# Editing a minibinder against a SnoaL-like protein

The target was a SnoaL-like domain-containing protein from Pseudomonadota.

Target sequence: MTARKVIENYWRIECTRNVDDIMECYADDAEMVVPGMGRLSGKNEIRRFYQDSVDRFPKLSVDIVGAVEDGDQGAFEWQSLFHDHKDRPFPLEGVNVVRVGNDKLQSVHVYFDPAELG

Starting binder: MRLSSSSRRKRRILRKIRRYQRQMLKIYRKIKKSAKKKGYDDEEADRIYRRLMYLAFLHGRGPLALLQ

Co-folded model of the target and the binder:
């Protein structure tokens, strides 16, 4: 599948807030890079990130608002809205630069707007 | 010759990424300045920065708000 089809499926599944299903979107040897956290390597480290997210934010919606695509790679602009357990909204925006393989996420680099969080 | 919509979108996305990186550098400098006032060295300041960015992402709050 193209990077677009893989990332669209991934964001649909991420919004279900089911960590097992989210982790099925990742290759066994995938990497994820998030500001302040360095490189998360392999499913165990990536799972902990998603478990923390799901534990804190039971609701998530994500919109793709722009993209540059090249087959199995792409940069995808997103806008997200998390809600916490008190139903308070937390908007965030950013860009994921991704590479896919075997219909799974292989590399995900996240760039988000920290000013939106202040 | 006109630039394609893909090329214009690529440049816009790259500018956005560079803007986020500049804002991250601005936050890093502020955290480093605060840590220096408290007597922390550069390595300690870098660890504080990484921790605050992690907490900001998890809590949906800006990292400078977490310094308060």
């Amino acid at each position: 599948m193209t990077a677009r089809k893989v990332i669209e499926n991934y964001w649909r599944i991420e919004c279900t807030r089911n960590v097992d299903d989210i982790m099925e979107c990742y290759a066994d040897d995938a990497e994820m890079v998030v500001p302040g956290m360095g490189r998360l390597s392999g499913k165990n480290e990536i799972r902990r990130f998603y478990q923390d997210s799901v534990d804190r934010f039971p609701k998530l919606s994500v919109d793709i608002v722009g993209a540059v695509e090249d087959g199995d790679q792409g940069a995808f602009e997103w806008q997200s809205l998390f809600h916490d357990h008190k139903d308070r909204p937390f908007p965030l925006e950013g860009v994921n630069v991704v590479r896919v393989g075997n219909d799974k996420l292989q590399s995900v680099h996240v760039y988000f707007d920290p000013a939106e969080l202040g | 010759m006109r630039l394609s919509s893909s090329s214009r979108r690529k440049r816009r996305i790259l500018r956005k990424i560079r803007r986020y990186q500049r804002q991250m550098l601005k936050i890093y400098r502020k955290i480093k300045k605060s840590a220096k006032k408290k007597g922390y060295d550069d390595e300690e300041a870098d660890r504080i920065y990484r921790r605050l960015m992690y907490l900001a992402f998890l809590h949906g709050r800006g990292p400078l708000a977490l310094l308060q």

Every structure and binding outcome here was predicted by computer, and none was measured in an experiment.

## The first helix beside the target's Asp113 and Pro114

We began with M24V, in the binder's first helix, and the result was expected to be a far stronger binder. Met24 had rested against the target's Pro35, Phe112 and Pro114, while valine kept only the two prolines. The binder's Met53 now reached Pro114, and its Gln23 moved from Pro114 to Asp113. Two polar links disappeared: the salt bridge from binder Arg19 to target Asp113, and the hydrogen bond from binder Tyr20 to target Glu93. Perhaps a compact hydrophobic side chain let both helices settle around the prolines, outweighing those losses. This became the working design.

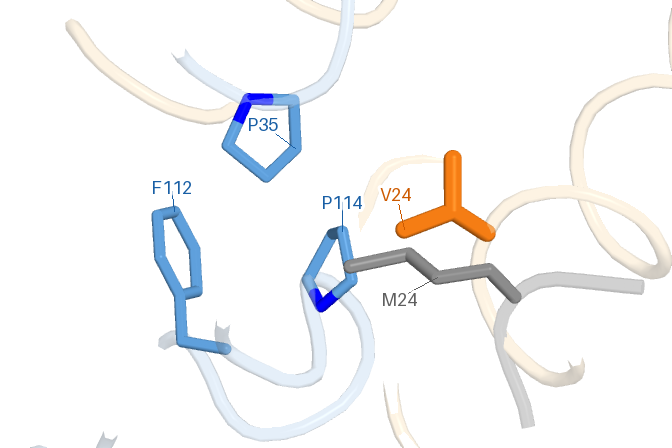
M24V, with the old side chain in gray, the new one in orange, and the target's Pro35, Phe112 and Pro114 in blue. Dashes in these pictures mark polar contacts in a single prediction; the text goes by what most predictions agree on, which may be fewer bonds.

One turn along, I27H gave what was expected to be a much weaker binder. Isoleucine had leaned on the target's Pro114, but histidine found no lasting partner. The binder shifted, and its Phe57 lost the target's Phe49. A polar ring was probably a poor substitute against proline's hydrocarbon surface, and Ile27 stayed.

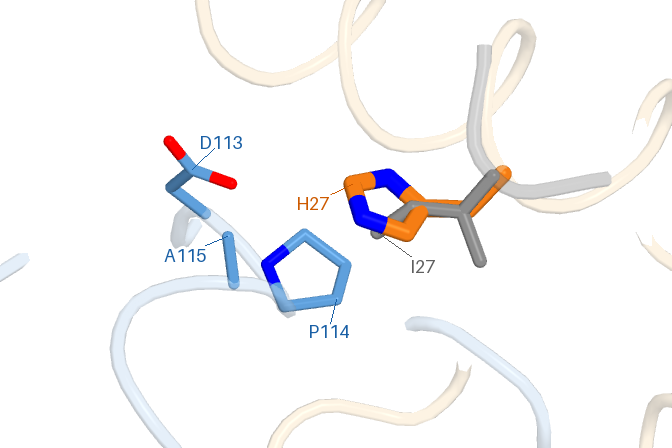
I27H beside the target's Asp113, Pro114 and Ala115.

The next step, Q23A, was expected to make a stronger binder. Alanine lay against the target's Asp113 just as glutamine had, so the contacts offered no explanation. Alanine favors helices and has no flexible chain to immobilize, which may have helped. The working design now carried both M24V and Q23A.

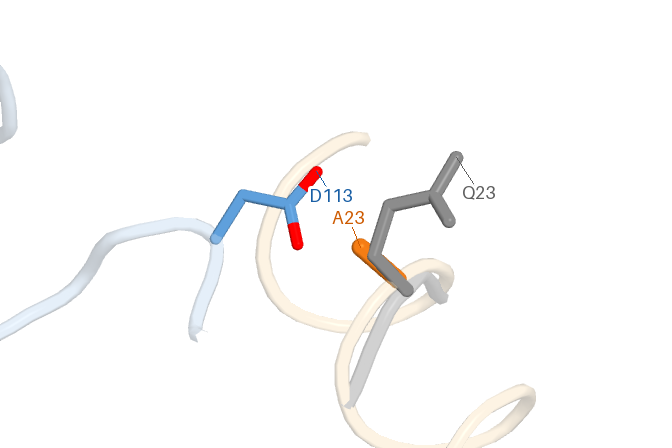
Q23A next to the target's Asp113.

## The two helices against the target's strands and loops

In the second helix, A56V left us with an expected binder far weaker than the working design. Ala56 had only brushed the target's Leu117, and with valine the binder could not be placed reliably. Perhaps there was little room for branching, since a light contact need not mean empty space. The edit was dropped.

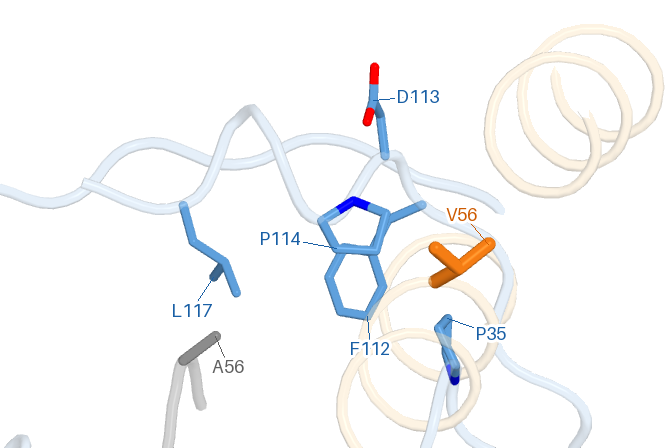
A56V overlaid on the earlier pose, with the target's Pro35, Phe112, Pro114 and Leu117.

Back on the first helix, Y20G was expected to weaken binding greatly. Tyrosine had spread across the target's Gly94, Tyr111, Phe112 and Asp113, whereas glycine merely grazed the last two. Nearby contacts rearranged, including a new salt bridge from binder Lys16 to target Glu93. That apparently could not repay the loss of a broad aromatic surface, and glycine may also have loosened the helix. Tyr20 remained.

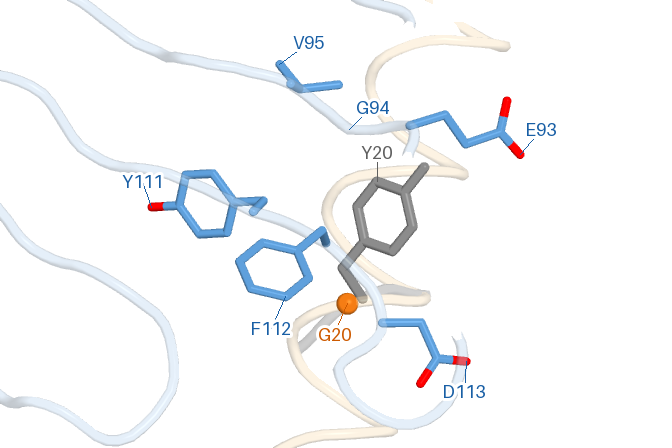
Y20G among the target's Glu93, Gly94, Val95, Tyr111, Phe112 and Asp113.

With R50P, in the second helix, the expectation was a much weaker binder. Arginine had skimmed the target's Gly36, and proline skimmed Gly36 and Met37, while the binder's Pro63 lost the target's Pro114. Proline cannot donate a backbone hydrogen bond, so the likely cost was a disturbed helix. It was not kept.

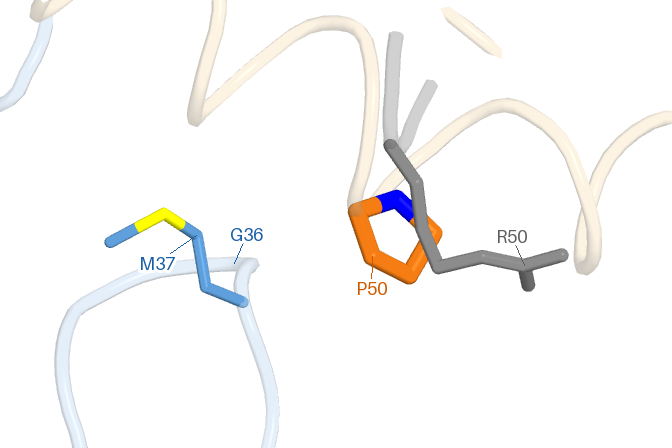
R50P near the target's Gly36 and Met37.

## The amino terminus and the face of the first helix

M1F, at the binder's tip, was expected to leave binding about the same. Neither methionine nor phenylalanine held a stable contact with the target, so the new ring seemed to have nothing to work with. The working design kept Met1.

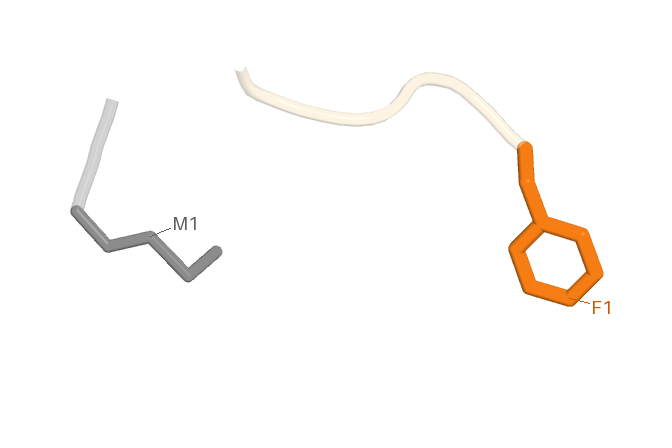
M1F, with the old binder overlaid on the new pose and no target residue near enough to draw.

Then came Q21Y, expected to be a far weaker binder. Glutamine had sat against the target's Tyr111, and the variant had no dependable placement. A rigid aromatic ring may have been too bulky there, though no trustworthy contacts were available to confirm it. Gln21 stayed.

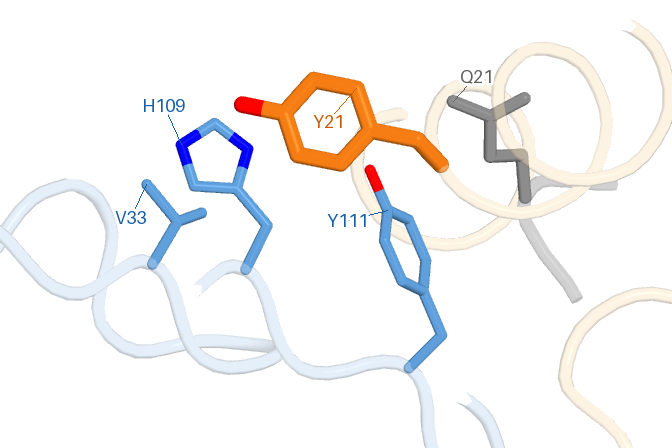
Q21Y with the target's Val33, His109 and Tyr111.

A23T revisited an edited position, and a much weaker binder was expected. Threonine still met the target's Asp113, although binder Ile13 lost target Glu77. We had now seen three side chains touch the same aspartate, with alanine ahead of glutamine and threonine well behind alanine. That fitted their helix preferences, suggesting that this position mainly supported the helix. Alanine was retained.

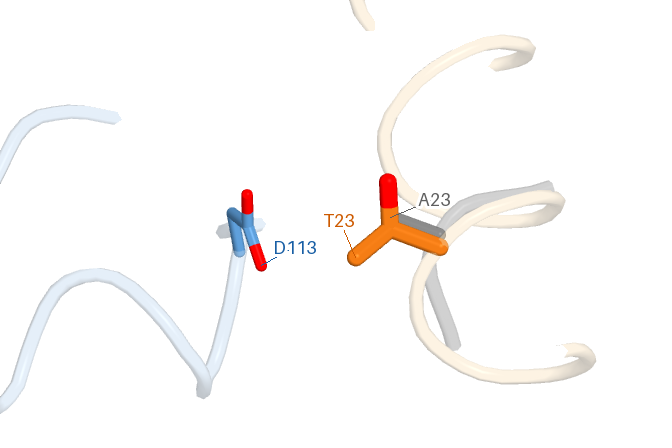
A23T against the target's Asp113.

I27L, too, was expected to bind far more weakly. In the working design, Ile27 covered the target's Pro114 and Ala115. Leucine reached only Pro114, and binder Arg9 lost target Val68. Leucine matches isoleucine in size and is similarly hydrophobic, so this result, alongside histidine's, suggested that the site was sensitive to shape. Ile27 again stayed.

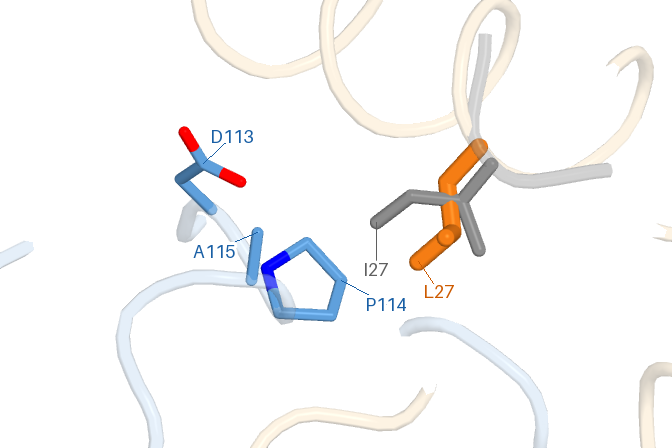
I27L beside the target's Asp113, Pro114 and Ala115.

The charge reversal R9E was expected to make a binder of roughly equal strength. Arginine had lain along the target's Ala67 and Val68. Glutamate instead formed a hydrogen bond to the Ala67 backbone, but came near the target's similarly charged Glu77. The binder's Ile13 also gained target Gly66, and its Lys16 formed a salt bridge with target Glu93. Gains and repulsion may have cancelled, and the edit was not carried forward.

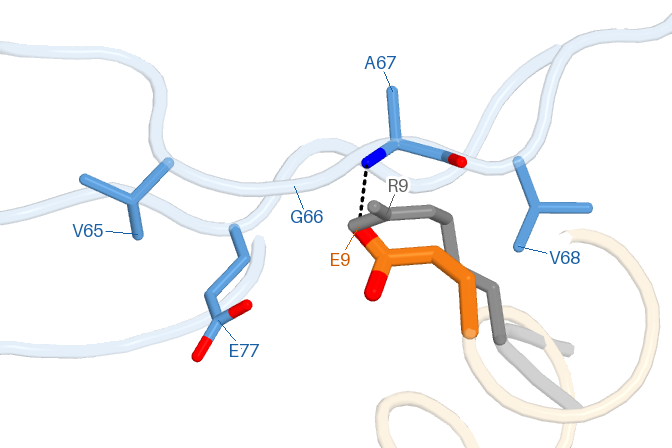
R9E alongside the target's Val65, Gly66, Ala67, Val68 and Glu77.

## Around the loop after the second helix

P63A, in the binder's third helix, was expected to produce a far weaker binder. Pro63 had nestled against the target's Pro114, and with alanine no convincing arrangement of the complex emerged. Proline may have supplied both a contact and a backbone constraint where the loop ended, so that replacing it cost twice. It stayed in place.

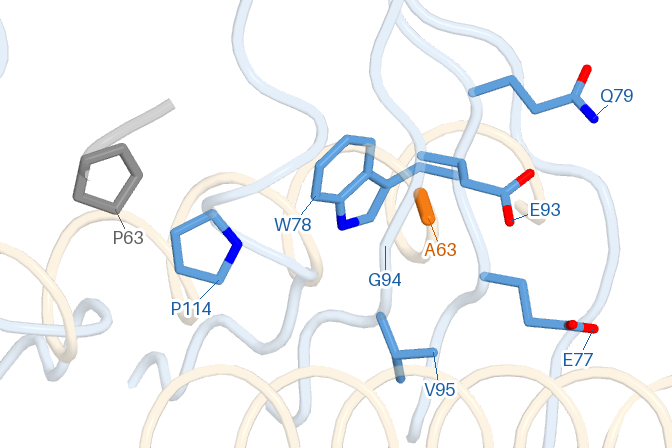
P63A overlaid on the earlier pose, with target residues including Glu77, Trp78, Glu93 and Pro114.

Within the loop, R61Y also brought the expectation of a much weaker binder. Arginine had lightly touched the target's Leu117 and Gly118; tyrosine did likewise and also grazed Pro114. Such faint contacts did not explain so large a change. The working design kept arginine.

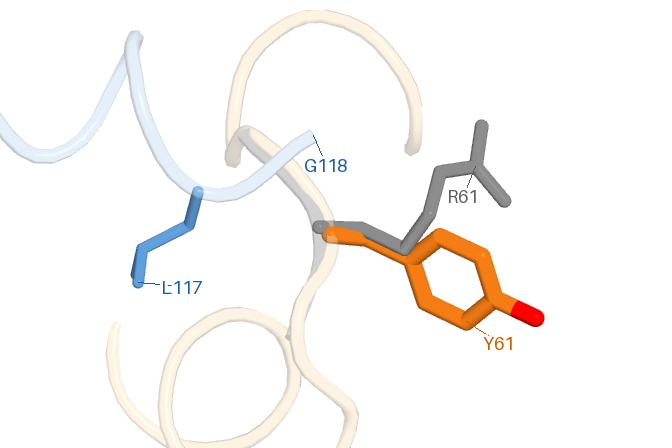
R61Y near the target's Leu117 and Gly118.

Next door, G60M was expected to weaken binding sharply. Glycine had been just within reach of the target's Phe57, Phe90, Leu117 and Gly118, and the variant's position on the target was uncertain. Glycine permits tight turns and close approaches, and methionine may have prevented either. This edit was set aside.

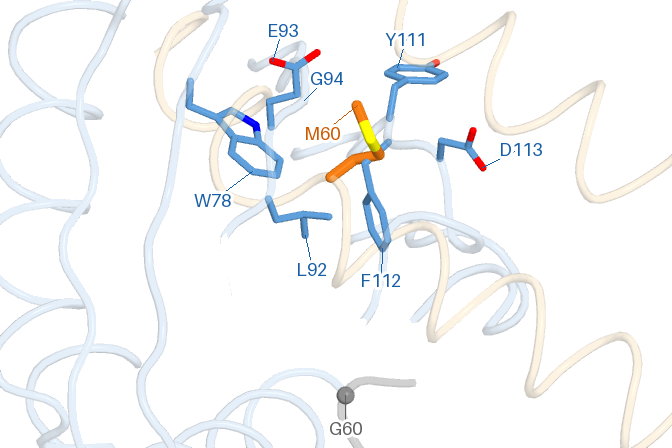
G60M overlaid on the earlier pose, with target residues including Trp78, Leu92, Tyr111 and Phe112.

## The target's surfaces near Asp52 and Glu77

F57E, in the binder's second helix, was expected to give a far weaker binder. Its phenylalanine had pressed against the target's Phe49, Asp52 and Ser53, and the glutamate variant could not be positioned with confidence. The edit plausibly both removed aromatic packing and brought a negative charge toward Asp52. Phenylalanine was kept.

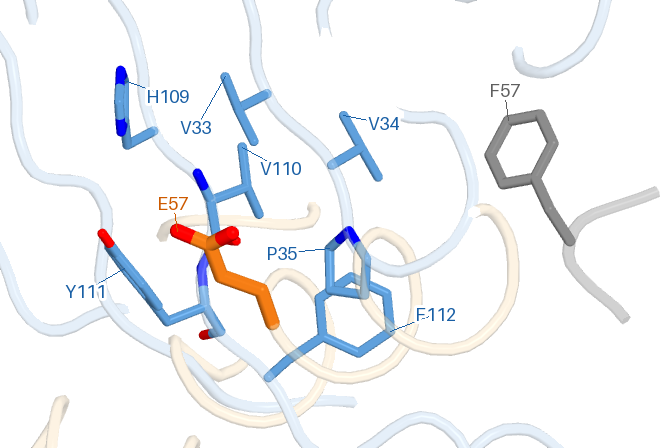
F57E overlaid on the earlier pose, with target residues including Val34, Pro35, Tyr111 and Phe112.

For K16E, on the first helix, a much weaker binder was again expected. Lysine had formed a salt bridge with the target's Glu77 and rested on its Val95, while glutamate yielded no reliable complex. Attraction had probably turned into repulsion. Unlike the binder's Arg9, which tolerated reversal, Lys16 had a salt bridge to lose. The edit was discarded.

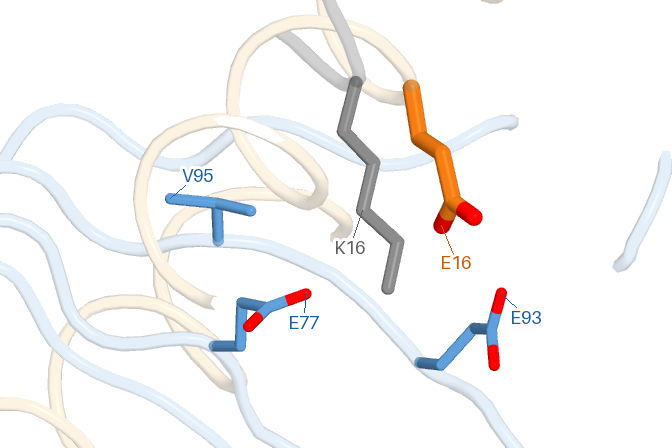
K16E overlaid on the earlier pose, with the target's Glu77, Glu93 and Val95.

## The whole interface

The best design carried M24V and Q23A. It was expected to be a far stronger binder than the starting design, although its interface was predicted with only moderate confidence.

Final binder: MRLSSSSRRKRRILRKIRRYQRAVLKIYRKIKKSAKKKGYDDEEADRIYRRLMYLAFLHGRGPLALLQ

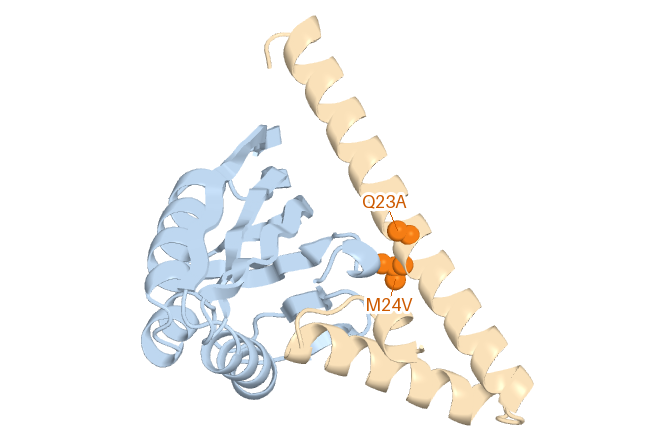
The final complex, with the target in pale blue, the binder in pale orange, and the side chains changed by Q23A and M24V as orange spheres.

So what did this target want? Along the binder's first helix, the predictions favored a positive Lys16 facing target Glu77, a broad aromatic Tyr20 over target Gly94 and Tyr111 through Asp113, and glutamine over tyrosine at position 21. Around the target's Asp113 and Pro114, they favored closely fitting nonpolar binder residues: Ala23, Val24 and Ile27. The binder's Arg12 salt bridge, its Ile13, Ile17 and Met53 packing, and its Tyr54 hydrogen bond also belonged to the modelled interface, but were never tested by an edit.

Farther along the binder, the predictions favored an aromatic Phe57 against target Phe49, small residues at 56 and 60, and keeping Arg61 and Pro63. They disfavored glutamate at binder positions 16 and 57, proline at 50, glycine at 20, threonine at 23, and extra bulk at 21, 56 or 60. At position 27, even the modest change to leucine was predicted to be costly.